# Designing a nanobody against ribosomal protein uL13

The surface this nanobody covers is a patch of helices rich in arginine and leucine, beside strands and a loop carrying a tyrosine and a proline. It belongs to the target, large ribosomal subunit protein uL13 from the Parcubacteria group.

Target: MNRTPRTRTSASSEAEWHVLNADGRILGRLANEAAQLLLGKHRTDARPHTVCPVYVVVTHTDRVAVTGSKETEKTYYRHTGYPGGLKQRTLAEQRRRDSRRIVLDAVAGMLPKNNLRQLRLGHLKLYRGSEHPHAAQVGTTA

Starting nanobody: QVQLVESGGGLVQAGGSLRLSCAASGSDISLYNNGWYRQAPGKQRELVAAIDSDGDIGYADSVKGRFTLSRDNAKNTVYLQMNSLKPEDTAVYYCNVEGYRDYWGQGTQVTVSS

Predicted starting complex, target first:
């Protein structure tokens, strides 16, 4: 796996942190890269029944790119858990309200649909812009 | 592990107030729907209040105007402010996160005496 734009430094021998900048990245390709990292596909010690200590920070989710007419045609559904609370919105509307859901749903769709998916998604840290609280874990550029 | 821990329950006189907290770990609750449910003895668990990832909030008719749900994303915590409590509000209160599966806390007892 070749990921030239990400910074990779870690103070922990167990935890592995990656940063992906979504600005200008095609959603499907970005999501697949994040999913493969969360599954530990680059690691020799990954196991299908465990969650790898790999964390993925995705920045600039507001600026993730989509192909074709998906901005206006792709539909997101949201249920509030209360009767009559079903919401429907386009990708463009979802971007305005919370673009993190766009990336979250794409990554979730590329993870195995088992008990571990939610735990793996807990290692996915999503931010609309450049700011995030993980500087110590991801380090600074050497 | 995704874990939810409720607190703030207790015994209170009718007309009184309590504030419930649900602290979450292992998942960013701001990305999902969160809710408070309650279950009285011998009854089914019922939804009391819910907040979605946009921050839109809904309430059961029986608690509208008396209960207020809020979420502190920095603390990964959801709250239920319960005012003007009535004996019929007596129940175990559970917080819930609707991720790609449902997660529940252990519950906190609320007892309202007349």
């Amino acid at each position: 796996m070749n990921r030239t734009p990400r910074t990779r430094t870690s103070a922990s021998s167990e935890a592995e942190w990656h940063v992906l900048n979504a600005d200008g990245r095609i959603l499907g390709r970005l999501a697949n890269e994040a999913a493969q990292l969360l599954l530990g596909k680059h690691r020799t010690d990954a196991r299908p029944h465990t969650v790898c200590p790999v964390y993925v920070v995705v920045t600039h989710t507001d600026r993730v790119a989509v192909t074709g007419s998906k901005e206006t045609e792709k539909t997101y559904y949201r249920h509030t858990g209360y009767p009559g609370g079903l919401k429907q919105r386009t990708l463009a509307e979802q971007r305005r309200r919370d673009s993190r859901r766009i990336v979250l749903d794409a990554v979730a769709g590329m993870l195995p649909k088992n008990n571990l998916r939610q735990l793996r998604l807990g290692h996915l840290k999503l931010y609309r812009g450049s700011e995030h609280p993980h500087a110590a874990q991801v380090g600074t550029t050497a | 592990q995704v874990q939810l821990v409720e607190s703030g329950g207790g015994l209170v006189q009718a007309g009184g107030s309590l504030r419930l907290s649900c602290a979450a770990s292992g998942s960013d609750i701001s990305l999902y729907n969160n809710g408070w449910y309650r279950q009285a003895p011998g009854k089914q668990r019922e939804l009391v209040a819910a907040i979605d990832s946009d921050g839109d909030i809904g309430y059961a008719d029986s608690v509208k105007g008396r209960f207020t749900l809020s979420r502190d994303n920095a603390k990964n915590t959801v709250y239920l402010q319960m005012n003007s409590l009535k004996p019929e509000d007596t129940a175990v209160y559970y917080c819930n996160v609707e991720g790609y599966r449902d997660y529940w806390g252990q519950g906190t007892q609320v007892t309202v005496s007349s």

Numbering runs sequentially along each chain, without an antibody scheme. Every structure and outcome here comes from computation, not laboratory measurement. Each design makes swaps in the parent sequence, the best one so far, and only improvements carry forward.

## 1. S53L

Would S53L hurt how this binder sticks to the target? Yes, it's predicted to hurt. In CDR2, Ser53 grazes the target's Arg78, Asp98 and Arg101, while leucine rests against Arg78. A larger, greasy side chain may suit these charged surroundings poorly.

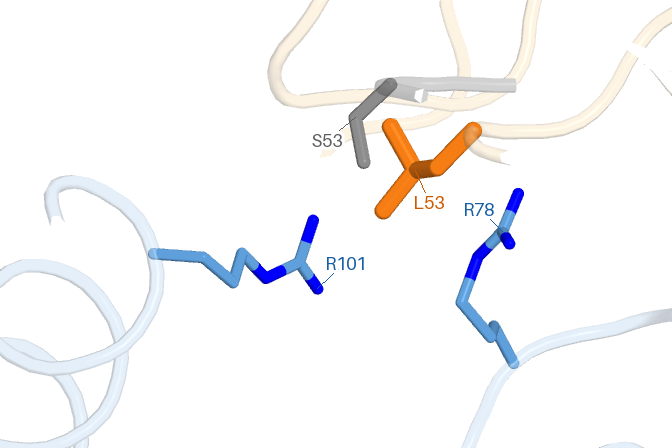
S53L near target Arg78 and Arg101, with the old side chain gray, the new one orange and target residues blue. Only one of the repeated predictions is pictured each time, with dashes for its possible hydrogen bonds; the discussion ignores those that don't recur across predictions.

## 2. E98G and Y103F

Do E98G and Y103F reduce the binder's affinity? No, predicted affinity stays about level. In CDR3, glycine gives up Glu98's faint contact with target His79 and Gly81. Phenylalanine lies against target Gln118 as Tyr103 does, suggesting that the hydroxyl is dispensable.

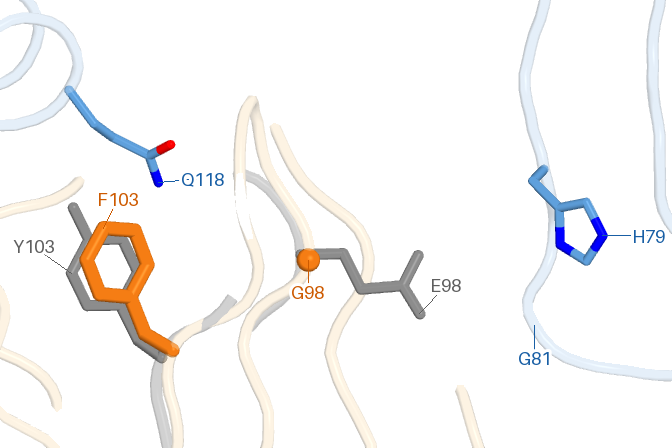
E98G and Y103F with target His79, Gly81 and Gln118.

## 3. S30N and G58W

Is the design with S30N and G58W an improvement or a regression? A predicted improvement, so both swaps carry forward. Gly58 in CDR2 has no lasting contact, whereas tryptophan lays its broad ring against target Tyr82 and Pro83. In CDR1, Ser30's hydrogen bond to target Arg100 fades to a light touch with asparagine. The new packing is a plausible cause, but neither swap is tested alone.

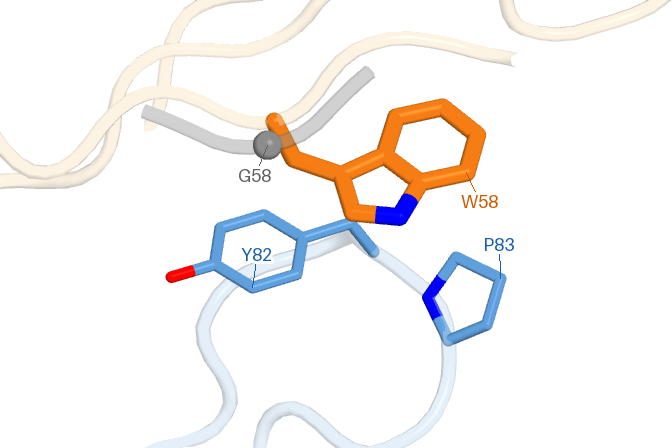
G58W with target Tyr82 and Pro83.

## 4. A50L

Would A50L be expected to raise or lower binding? Neither; it likely leaves binding unchanged. Ala50 in CDR2 just reaches target Tyr82, and leucine presses on both Gly81 and Tyr82. The binder's Asp52 loses its own hold on Tyr82, perhaps cancelling the gain.

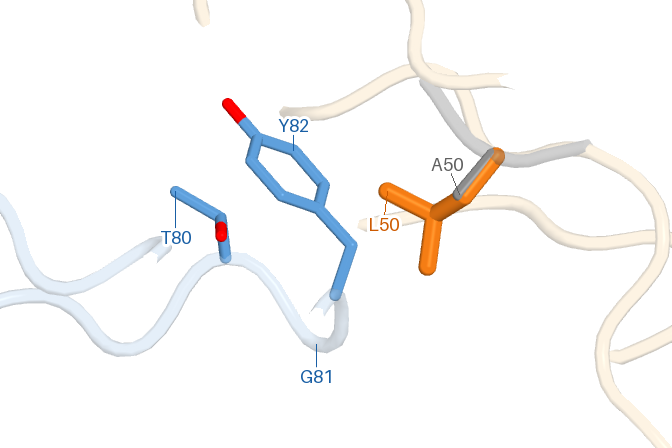
A50L with target Thr80, Gly81 and Tyr82.

## 5. Y100G

Is Y100G an upgrade over the parent sequence? No, it's a predicted sideways move. Tyr100 in CDR3 hydrogen-bonds to target Asp105, makes a backbone hydrogen bond with Gln118, and nestles against Ala108, Arg117 and Leu121. Glycine keeps none of this. New salt bridges, from binder Asp52 to target Arg78 and binder Glu98 to target Arg101, may compensate.

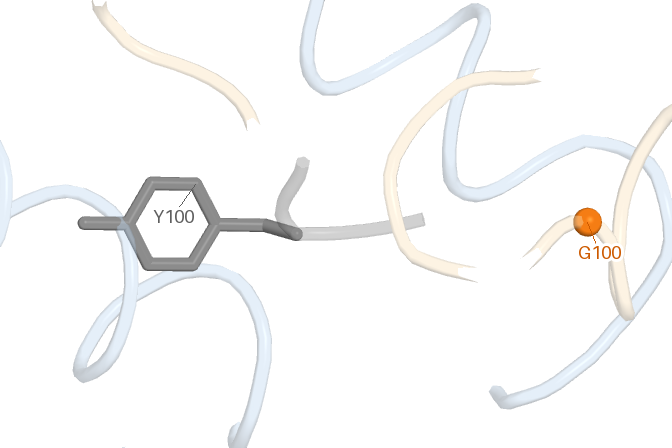
Y100G, with the old binder laid onto the new pose and no target residue close enough to draw.

## 6. S27T

Would S27T weaken the binder's grip? No, it's predicted to help, and it joins the parent sequence. In CDR1, Ser27 only brushes target Gln118 at this stage, while threonine hydrogen-bonds to it. The binder's Val2 also settles against target Gln118 and Leu119. Threonine's extra methyl group may hold the hydroxyl in a useful orientation.

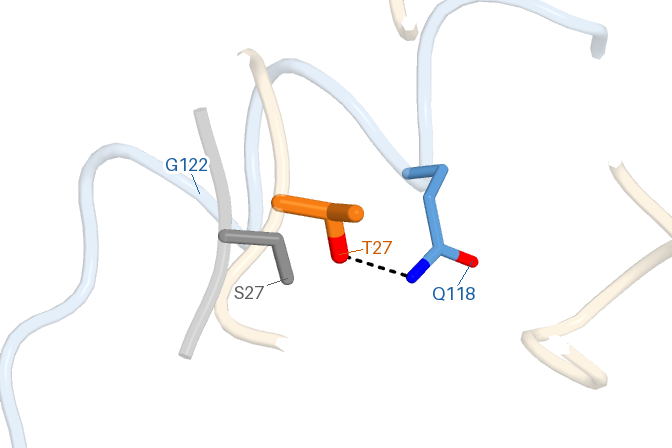
S27T with target Gln118 and Gly122.

## 7. N33S

Does N33S reduce affinity for the target? No, computed affinity stays much as it is. Both asparagine and serine at this CDR1 position hydrogen-bond to the backbone of target His79, so either small polar side chain seems sufficient.

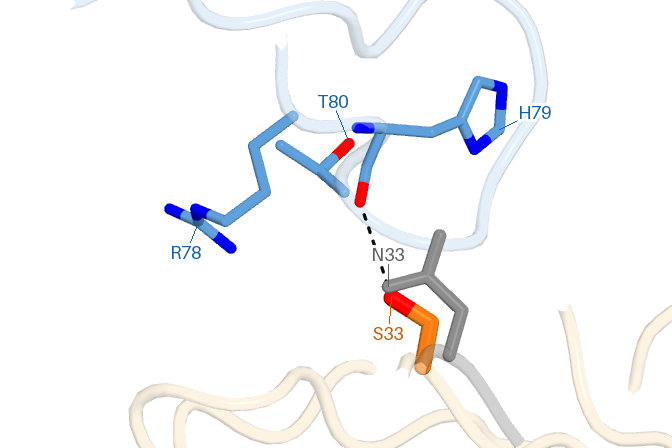
N33S with target Arg78, His79 and Thr80.

## 8. Y103Q

Is Y103Q an improvement or a regression for binding? A predicted regression. The CDR3 tyrosine leans on target Gln118, but glutamine only skims Gln118 and Leu119. The binder's Val2 and Thr27 lose their contacts there too. Since phenylalanine is tolerated in design 2, the aromatic ring probably matters.

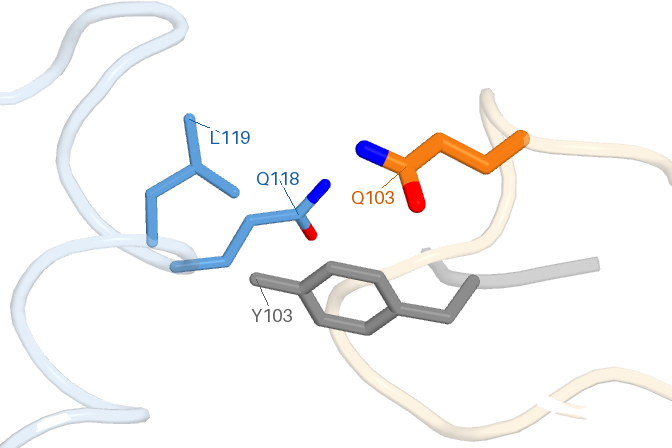
Y103Q with target Gln118 and Leu119, the old binder laid onto the new pose.

## 9. E98H

Should E98H raise or lower binding? Neither; it is expected to stay about the same. Glu98 hardly reaches target His79 and Gly81, and histidine makes no stable contact, so there seems little to lose.

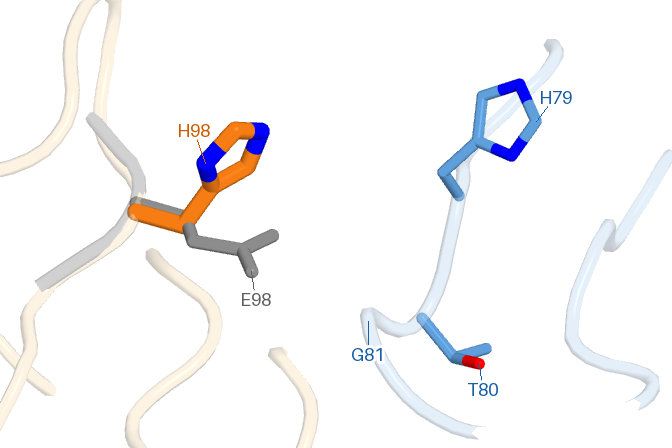
E98H with target His79, Thr80 and Gly81.

## 10. G26R

Is G26R an upgrade for binding? Yes, it's a predicted upgrade, and it is kept. Gly26 in CDR1 sits at the fringe of target Gln118, Leu119 and Gly122, while arginine packs against Leu119. No salt bridge appears, so the benefit may come from arginine's long hydrocarbon stem.

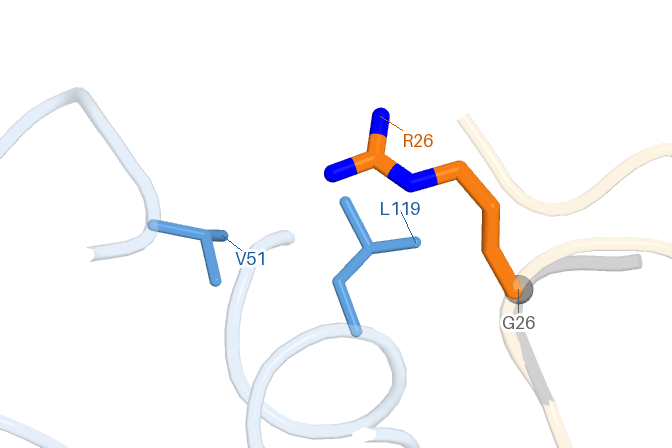
G26R with target Val51 and Leu119.

## 11. A50L and Y59V

Would A50L and Y59V together hurt binding? No, the prediction shows no real effect. Leu50 trades alanine's slight contact with target Tyr82 for packing against Thr80. Position 59, also in CDR2, makes no steady contact as either residue, and binder Trp58 loses contact with target Pro83.

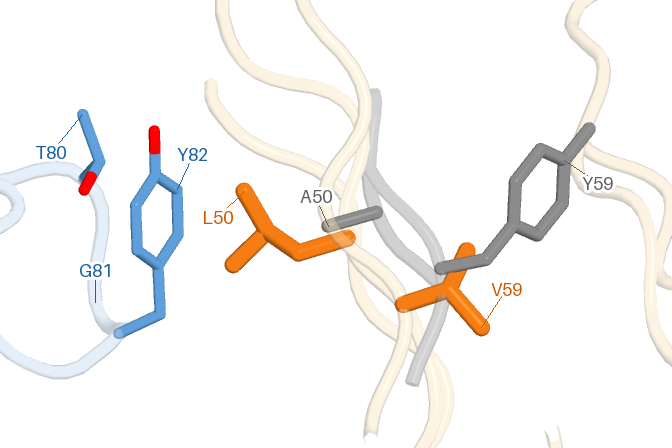
A50L and Y59V with target Thr80, Gly81 and Tyr82.

## 12. A50L

Does A50L alone reduce the current parent sequence's affinity? No, modelled affinity holds steady. Leucine covers target Thr80, Gly81 and Tyr82 where alanine merely grazes Tyr82, and binder Asp52 and Asp54 gain salt bridges to target Lys87. More contacts need not make a better design.

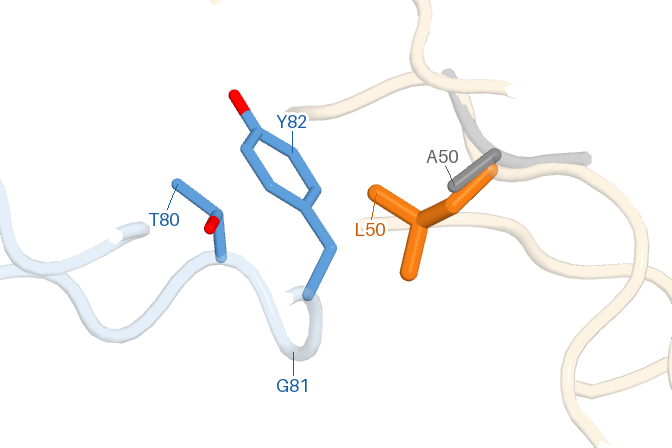
A50L beside target Thr80, Gly81 and Tyr82.

## 13. Y59V

Is Y59V alone an improvement or a regression? Neither; it is predicted to perform on par. Neither side chain engages the target. Binder Trp58 again slips off target Pro83, at no apparent cost.

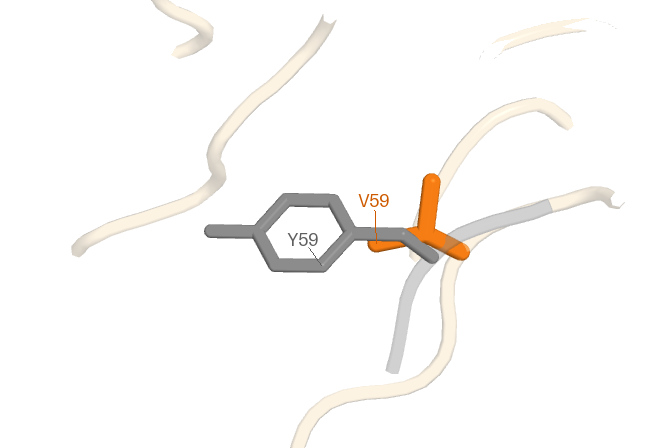
Y59V, with no target residue close enough to draw.

## 14. Y32Q

Would Y32Q raise or lower binding? It is expected to lower it sharply. Tyr32 in CDR1 packs against target Leu104 and hydrogen-bonds to Gln118. Glutamine keeps the hydrogen bond but loses the packing, which points to the ring as the valuable part. The salt bridge from binder Asp28 to target Lys125 also disappears.

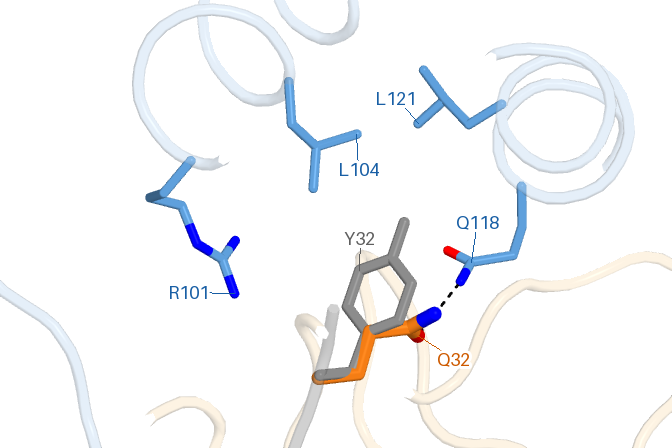
Y32Q with target Arg101, Leu104, Gln118 and Leu121.

## 15. Y100R

Is Y100R an upgrade over the parent sequence? No, it's a large predicted downgrade. Tyrosine's network around target Asp105, Arg117 and Leu121 gives way to packing against Gln118 alone. The pose shifts, and binder Val2, Arg26 and Thr27 lose contacts with target Gln118 or Leu119. Because glycine is tolerated in design 5, the likely trouble is adding a long, positive side chain beside the target's arginines.

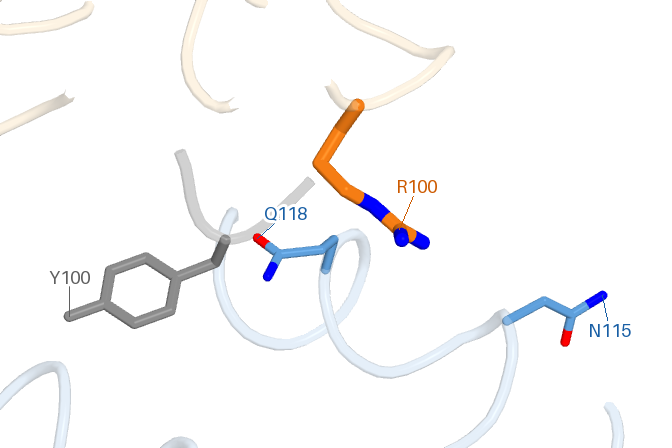
Y100R with target Asn115 and Gln118, the old binder laid onto the new pose.

## 16. E98Y

Would E98Y hurt how the binder sticks? Yes, it's predicted to hurt. Tyrosine loses glutamate's glancing contact with target His79 and Gly81, but so do the tolerated glycine and histidine. The contacts at this position don't explain the result.

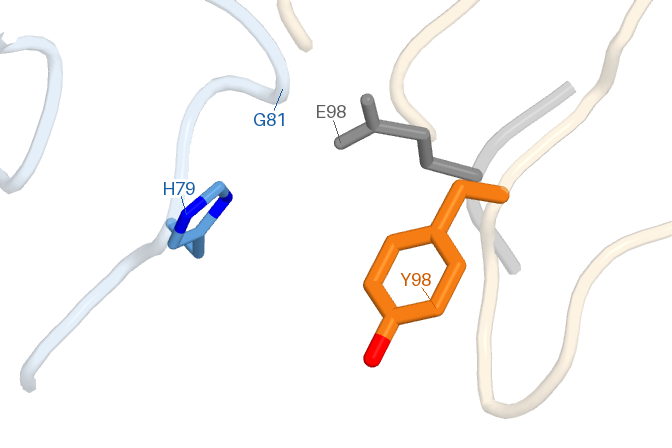
E98Y with target His79 and Gly81.

## 17. T27N

Does T27N reduce the binder's affinity? Yes, predicted affinity falls steeply. Threonine's hydrogen bond to target Gln118 vanishes, and asparagine finds no steady partner. Binder Val2, Arg26 and Asp28 also let go of target Gln118, Leu119 and Lys125, respectively. The longer amide probably fits poorly where a compact, hydroxyl-bearing side chain sits well.

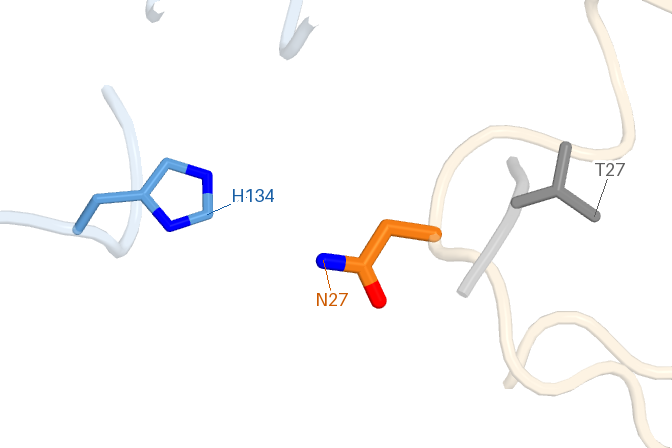
T27N with target His134, the old binder laid onto the new pose.

## What this target wants from a binder

The best design is design 10, which carries G26R, S27T, S30N and G58W. It is predicted to bind far better than the starting nanobody, with a confidently modelled interface.

Final sequence: QVQLVESGGGLVQAGGSLRLSCAASRTDINLYNNGWYRQAPGKQRELVAAIDSDGDIWYADSVKGRFTLSRDNAKNTVYLQMNSLKPEDTAVYYCNVEGYRDYWGQGTQVTVSS

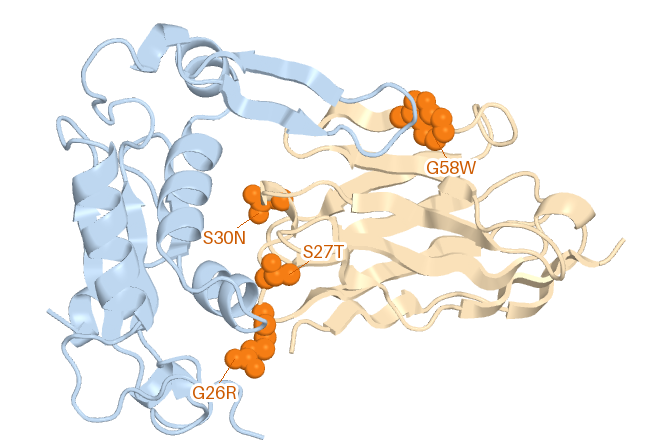
The whole final complex, target pale blue and binder pale orange, with side chains that differ from the start as orange spheres.

The predictions favor a binder that gathers around the target's Gln118 and Leu119, with threonine at 27 for a hydrogen bond, arginine at 26 for packing and an aromatic ring at 103. They also favor tyrosine at 32, against target Leu104. Tryptophan at 58 covers target Tyr82 and Pro83, though its benefit is seen only together with Asn30. The binder's Asp28, Asp52 and Asp54 pair with basic target residues, but no swap tests them.

Binder positions 33, 50 and 59 accept the swaps tried without gain, and position 100 tolerates glycine despite tyrosine's many contacts. The predictions disfavor leucine at 53, tyrosine at 98 and glutamine at 103, and weigh most heavily against asparagine at 27, glutamine at 32 and arginine at 100.